The target is a Rap1a immunity protein domain-containing protein from Pseudooceanicola.

Target sequence: MCLRYGICGALLTAALALPASAGSRVYAGDEAAALRCAAEFSYSAHVLSRQGLMSDHHRQVATKTTYYLLEHHVSGSFEDKLGAYEGVLAGMPLDDPDRVRASVLRMAECEKRFLQQRP

Starting binder sequence: QSSSSSSSSLNSSELRSFLRDLKDSDLSDFYKRYFSDDEDDEESEKDRAISRTLNELFKKYGDKATTPEEFRKLYRLALKAIKEIYDSFKSSQ

This is the structural model for those sequences.
Amino acid sequence: MCLRYGICGALLTAALALPASAGSRVYAGDEAAALRCAAEFSYSAHVLSRQGLMSDHHRQVATKTTYYLLEHHVSGSFEDKLGAYEGVLAGMPLDDPDRVRASVLRMAECEKRFLQQRP
Amino acid sequence: QSSSSSSSSLNSSELRSFLRDLKDSDLSDFYKRYFSDDEDDEESEKDRAISRTLNELFKKYGDKATTPEEFRKLYRLALKAIKEIYDSFKSSQ
Repeated sequence: MCLRYGICGALLTAALALPASAGSRVYAGDEAAALRCAAEFSYSAHVLSRQGLMSDHHRQVATKTTYYLLEHHVSGSFEDKLGAYEGVLAGMPLDDPDRVRASVLRMAECEKRFLQQRP
Repeated sequence: QSSSSSSSSLNSSELRSFLRDLKDSDLSDFYKRYFSDDEDDEESEKDRAISRTLNELFKKYGDKATTPEEFRKLYRLALKAIKEIYDSFKSSQ
């Protein structure tokens, strides 16, 4: 039980704590929000580009924004971030116009939360 | 005659109207970054390398990624490519 907080095995810090290993940790708070945001930029860019409503340039901008969020607002290894990001994408249907419009509005919220301060 | 059994129920006209409403709202700055016709070519060498790589990936695979699994695989490749380019510049080869 207390394995999550660095006492598992006592010999190696987090290395023996299987459920708390950095590779599969549960993201919460700002990090979970950033993962969701990264997915919203990718999802919107993909769906809208295929509809002819987003240029190739803007698809690239949105994709760079996805990377920025994962790099600067989500901790852990790159593979951990990708796995969590892909998990969020798996719940996003590609053929639902209400979902697409909601995603675009969430992109704007994401910019306000993570990107306008430009750190 | 192809009766495309596209399961997409997306309506480009409605989506286009929605985006136009964003352009005319208090989200106009957001709209400009992701949807405006304005293109800014002033990029760092790193950003130009990323843009070229993404252009090639999306040109080759972008329209062919029609399923959720293909979409996820495409973006995994894109994000890995961006990371490789950033790591290259960070390492100062």

Every structure and binding outcome here is a computational prediction, not a measurement.

## Variant 1

In the starting binder, Arg33 forms a salt bridge with target Glu111, and Phe35 packs against target Leu48, Met54 and Val104. Ile50 touches target Lys64, and Arg72 touches target Glu86, Leu89 and Ala90. Is Arg33Met + Phe35Tyr + Ile50Lys + Arg72Met a stronger binder than this incumbent?

Prediction: No, far weaker. The binder shifts, the salt bridge disappears, and Tyr35 leaves the hydrophobic patch for target Val61. Either loss could contribute.

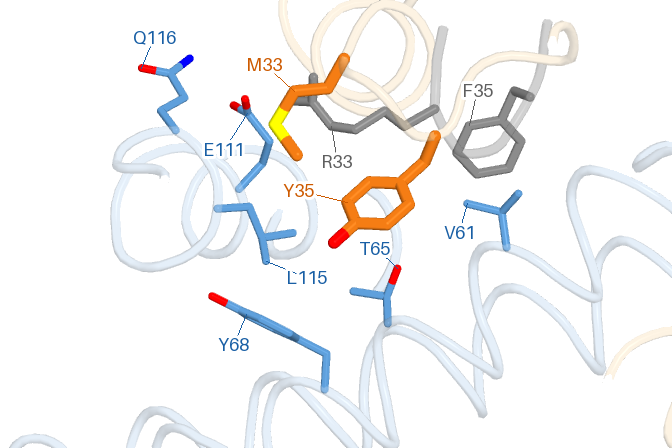
Phe35Tyr and Arg33Met near target Val61, Glu111 and Leu115, the old binder overlaid on the new pose, with old side chains gray, new ones orange and target residues blue. Each close-up shows one of several predicted models, with close polar atoms joined by dashes; some don't hold up in repeat predictions, and the text doesn't count them.

## Variant 2

Lys90, in binder helix 4, has no steady target contact. Would Lys90Arg hurt binding?

Prediction: No, likely no real effect. Arginine finds no steady partner either, and the incumbent stays.

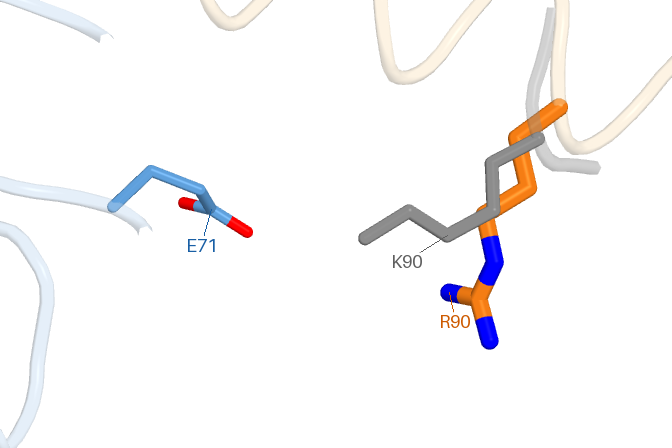
Lys90Arg with target Glu71.

## Variant 3

Arg72, in binder helix 4, rests on target Glu86, Leu89 and Ala90. Does Arg72Ala make binding stronger or weaker?

Prediction: Stronger, and this becomes the incumbent. Alanine keeps those contacts, while binder Pro68 gains target Ala90 and Met92. Removing bulk may let the helix settle closer.

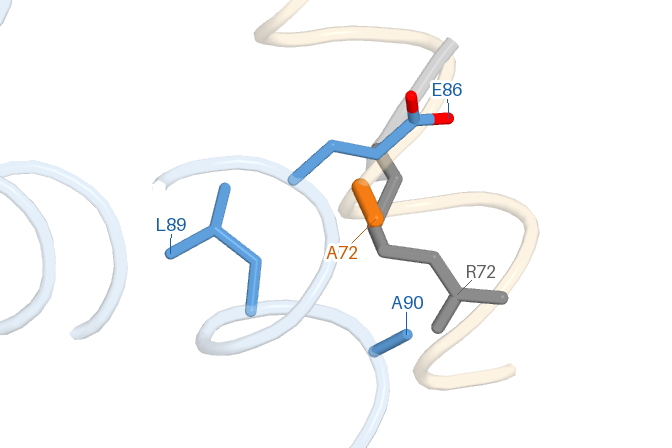
Arg72Ala with target Glu86, Leu89 and Ala90.

## Variant 4

Phe30, in binder helix 2, covers target Val104, Met107, Ala108 and Glu111. Does Phe30Leu improve or worsen binding?

Prediction: Neither; it looks neutral and is not kept. Leucine still reaches target Met107 and Ala108, which seems to be enough.

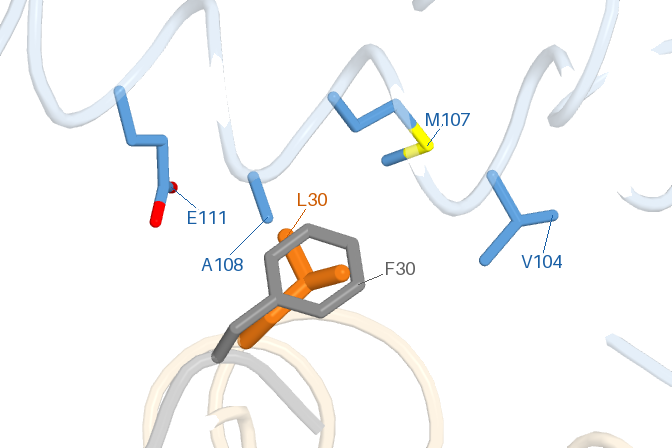
Phe30Leu with target Val104, Met107, Ala108 and Glu111.

## Variant 5

Binder Leu15 touches target Leu53 and Val100, Leu22 grazes target Val104 and Leu105, Leu27 meets target Ala108, and Phe35 occupies its hydrophobic patch. Is Leu15Phe + Leu22Ile + Leu27Val + Phe35Met likely to improve, impair or maintain binding?

Prediction: Likely impairs. Phe15 reaches more of the target, but Met35 loses target Leu48 and Val104, and binder Leu10 loses target Asp95 and Asp96. The losses may outweigh the gains.

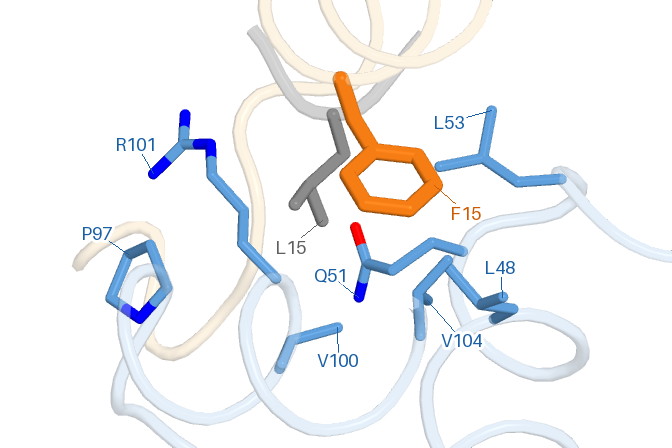
Leu15Phe with target Leu48, Leu53, Val100, Arg101 and Val104.

## Variant 6

Leu27, in a binder loop, leans on target Ala108. Does Leu27Gln bind more strongly than the incumbent?

Prediction: No, about the same, so leucine stays. Glutamine only brushes the alanine, suggesting this contact matters little.

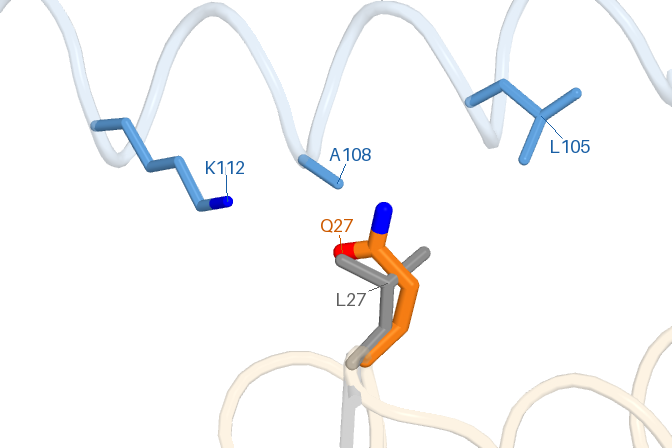
Leu27Gln with target Leu105, Ala108 and Lys112.

## Variant 7

Binder Tyr34 packs against target Phe41, Val61, Ala62 and Met107 and hydrogen-bonds to target Thr65 and Glu111. Binder Phe30 also covers target Met107, Gly62 grazes target His46, Arg50 and Arg59, and Leu79 nestles among target Thr66, Tyr67, Leu82 and Tyr85. Would Phe30Trp + Tyr34Leu + Gly62Ser + Leu79Arg hurt binding?

Prediction: Yes, badly. Leu34 loses the hydrogen bonds and much of the packing. Arg79 pairs with target Glu86 but keeps only Leu82 of its former neighbors. Both changes are plausible causes.

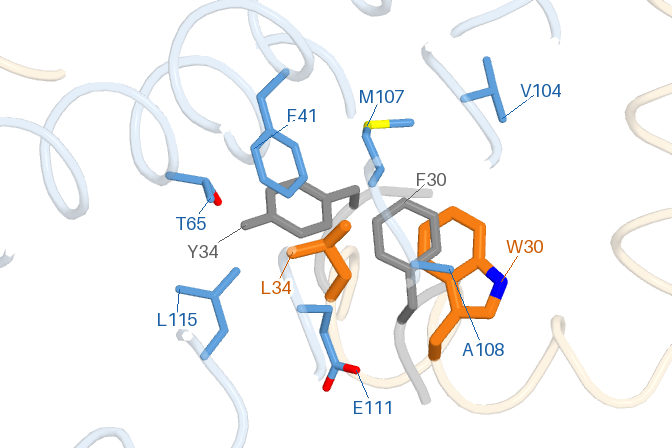
Tyr34Leu and Phe30Trp with target Phe41, Thr65, Met107 and Glu111, the old binder overlaid on the new pose.

## Variant 8

Phe35, in binder helix 2, lies against target Leu48, Met54 and Val104. Is binding stronger or weaker with Phe35Val?

Prediction: Weaker. Valine loses this packing and merely skims target His58. It is probably too short to reach the patch.

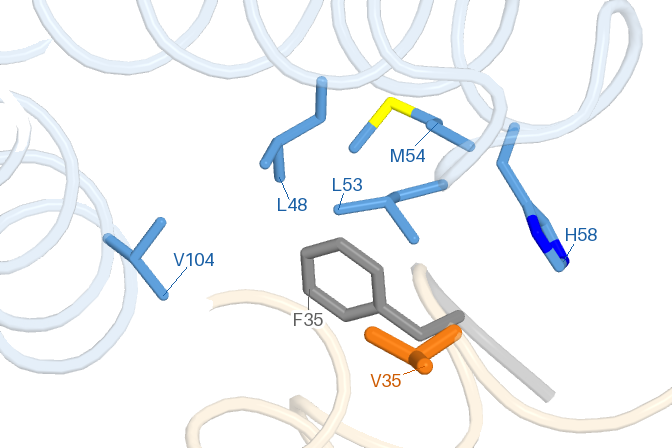
Phe35Val with target Leu48, Met54, His58 and Val104.

## Variant 9

Binder Leu10 rests on target Gln51, Asp95, Asp96 and Pro97, and Tyr34 hydrogen-bonds to target Thr65 and Glu111. Binder Phe71 and Tyr75 share a surface including target Ser42, His46 and Leu89. Does Leu10Ala + Tyr34Phe + Phe71Gln + Tyr75Arg improve or worsen binding?

Prediction: Worsens it. Ala10 has no steady contact, and Phe34 keeps most of its packing but no hydrogen bonds. Gln71 retains only target His46, now hydrogen-bonded, and Arg75 only target Leu89. No single loss can be blamed.

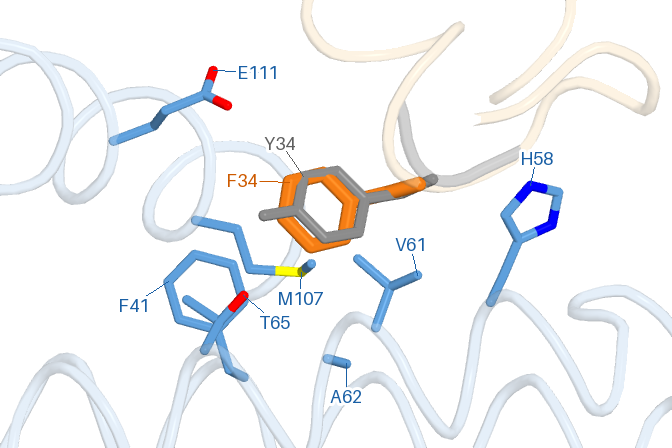
Tyr34Phe with target Phe41, Val61, Thr65, Met107 and Glu111.

## Variant 10

Binder Arg16 touches target Leu53, Leu27 and Phe30 meet target Ala108, and Asp38 grazes target His58. Should Arg16Lys + Leu27Phe + Phe30Tyr + Asp38Ile improve, impair or maintain binding?

Prediction: Likely impairs. Tyr30 keeps only target Glu111, Phe27 leaves target Ala108, and the unchanged binder Tyr34 loses target Phe41, Ala62 and Met107. The larger side chains may unseat helix 2.

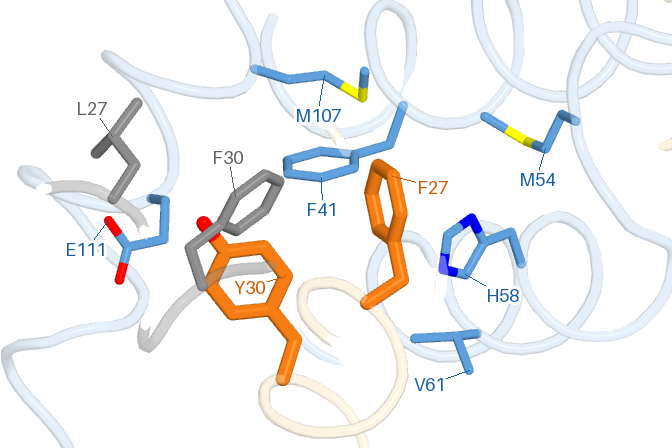
Phe30Tyr and Leu27Phe with target His58, Met107 and Glu111, the old binder overlaid on the new pose.

## Variant 11

Leu15, in binder helix 1, packs against target Leu53 and Val100. Is Leu15Ala a stronger binder than the incumbent?

Prediction: No, weaker. Alanine touches target Gln51 and Leu53 but no longer Val100, and nearby contacts rearrange. It probably leaves this hydrophobic site underfilled.

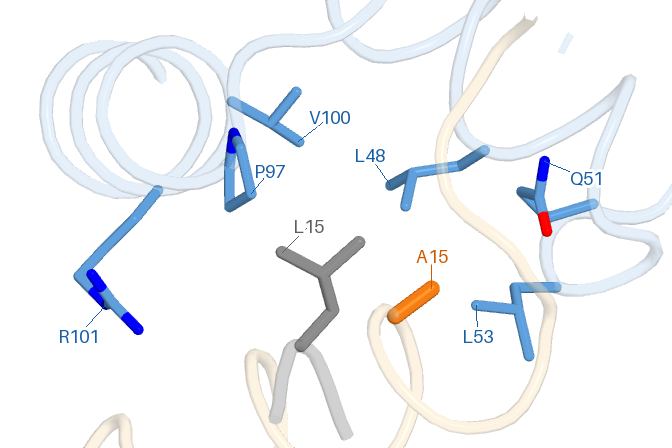
Leu15Ala with target Gln51, Leu53 and Val100.

## Variant 12

Thr67, in the binder loop before helix 4, only grazes target Leu94. Would Thr67Ile hurt binding?

Prediction: Yes, severely. The binder shifts, and isoleucine makes no steady contact. So faint an original contact does not explain this. Threonine may cap the start of the helix, which isoleucine's side chain cannot do.

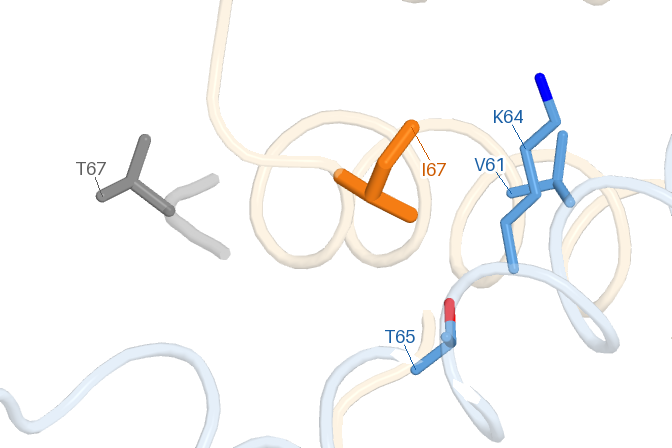
Thr67Ile with target Val61, Lys64 and Thr65, the old binder overlaid on the new pose.

## Variant 13

Tyr34, in binder helix 2, packs among target Phe41, Val61, Ala62 and Met107, with hydrogen bonds to target His58, Thr65 and Glu111. Does Tyr34Ser give stronger or weaker binding?

Prediction: Weaker. Serine barely reaches target Val61 and Glu111. A hydroxyl alone seems insufficient without the ring to fill the space and position it.

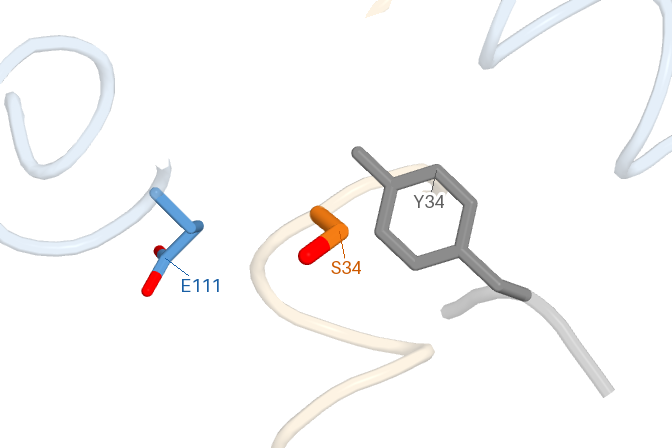
Tyr34Ser with target Glu111.

## Variant 14

Binder Leu10 lies on the target loop around Asp96, and Phe18 on target Arg101, Val104 and Leu105. Binder Asp47 grazes target Lys64, and Lys80 touches target Leu82. Does Leu10Met + Phe18Met + Asp47Glu + Lys80His improve or worsen binding?

Prediction: Worsens it greatly. No reliable bound arrangement emerges, so there are no new contacts to interpret and the cause is unresolved.

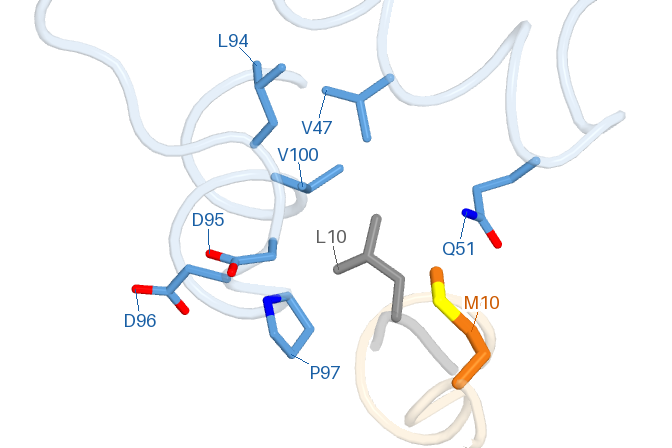
Leu10Met with target Gln51, Asp95, Asp96 and Pro97, the variant overlaid on the earlier design's pose.

## Variant 15

Binder Leu19 touches target Leu53, Leu27 meets target Ala108, Arg33 pairs with target Glu111, and Leu79 fills the pocket by target Tyr67. Will Leu19Ala + Leu27Ala + Arg33Pro + Leu79Ala improve, impair or maintain binding?

Prediction: Likely impairs. The alanines make faint contact at best, and the salt bridge to target Glu111 is gone. Proline may also distort helix 2, though these effects cannot be separated.

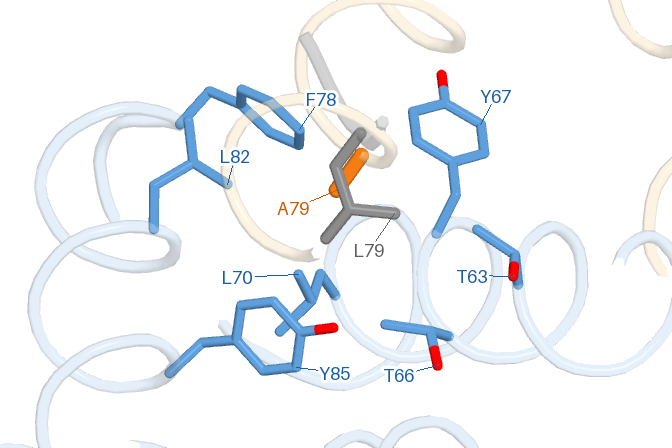
Leu79Ala with target Thr66, Tyr67, Leu82 and Tyr85.

## Variant 16

Leu79, in binder helix 4, sits among target Thr66, Tyr67, Leu82 and Tyr85. Is Leu79Arg alone a stronger binder than the incumbent?

Prediction: No, far weaker. Arginine touches target Tyr67, Phe78 and Leu82 and forms a salt bridge with target Glu71, but loses Thr66 and Tyr85. The ion pair apparently cannot make up for leucine's fit in this largely hydrophobic pocket, which may also help explain variant 7.

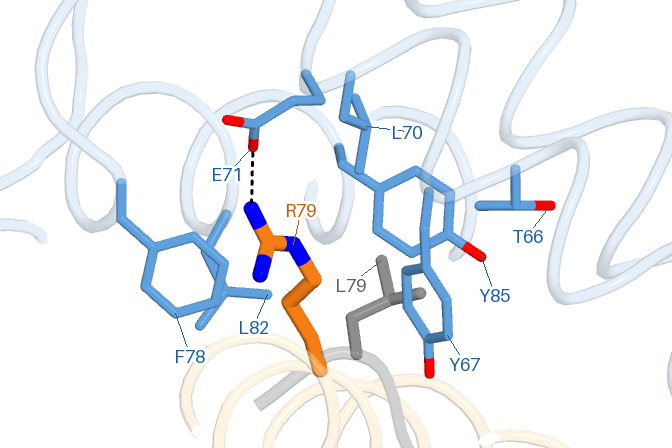
Leu79Arg with target Thr66, Tyr67, Glu71, Phe78, Leu82 and Tyr85.

## Variant 17

Binder Ser6 has no steady contact, Tyr34 fills the site by target Phe41, and Ser36 makes a backbone hydrogen bond with target His58. Binder Tyr75 touches target Ser42, His46, Thr63, Tyr85 and Leu89. Would Ser6Pro + Tyr34Trp + Ser36Gly + Tyr75Met hurt binding?

Prediction: No, it should help, and this becomes the incumbent. Trp34 keeps hydrogen bonds to target His58 and Glu111 and now packs against target Thr65 instead of hydrogen-bonding to it. Met75 retains target Ser42, Tyr85 and Leu89, while Pro6 and Gly36 make little or no contact. The larger ring may fill its site better, but no variant tests it alone.

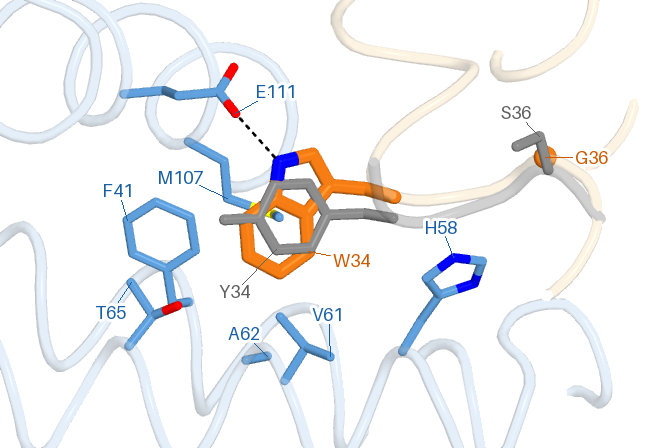
Tyr34Trp and Ser36Gly with target Phe41, His58, Thr65, Met107 and Glu111.

## The resulting design

The best design carries Ser6Pro + Tyr34Trp + Ser36Gly + Arg72Ala + Tyr75Met. It is predicted to bind better than the starting binder, with a confidently modelled interface.

Final sequence: QSSSSPSSSLNSSELRSFLRDLKDSDLSDFYKRWFGDDEDDEESEKDRAISRTLNELFKKYGDKATTPEEFAKLMRLALKAIKEIYDSFKSSQ

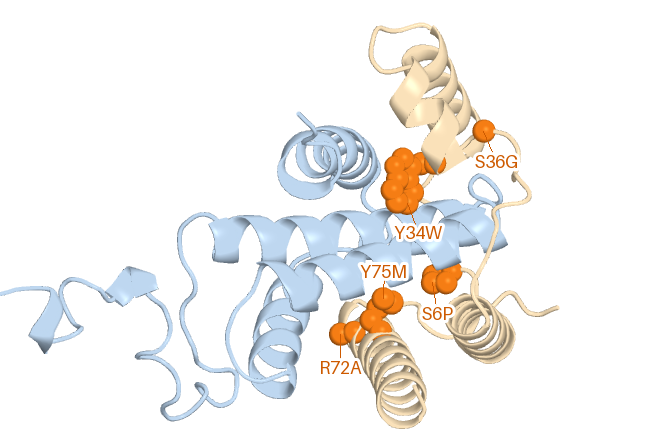
The final complex, with the target pale blue, the binder pale orange and side chains that differ from the start as orange spheres.

## What this target wants

The predictions favor well-fitted hydrophobic side chains. On binder helix 2, that means tyrosine or tryptophan at 34, packing by target Phe41 and Met107 and hydrogen-bonding to target Glu111, and phenylalanine at 35 against target Leu48, Met54 and Val104. On helix 1, they favor leucine at 15 against target Leu53 and Val100. On helix 4, they favor leucine at 79 between target Tyr67 and Tyr85, and a small alanine at 72.

Binder Leu10, Phe18, Arg33 and Phe71 also carry the modelled interface, though they were changed only in combinations. Binder positions 27, 30 and 90 tolerate glutamine, leucine and arginine respectively.

The predictions argue against shrinking binder residues 15, 34 or 35, putting arginine at 79 even when it gains a salt bridge, and replacing Thr67 with isoleucine, however little that threonine touches the target.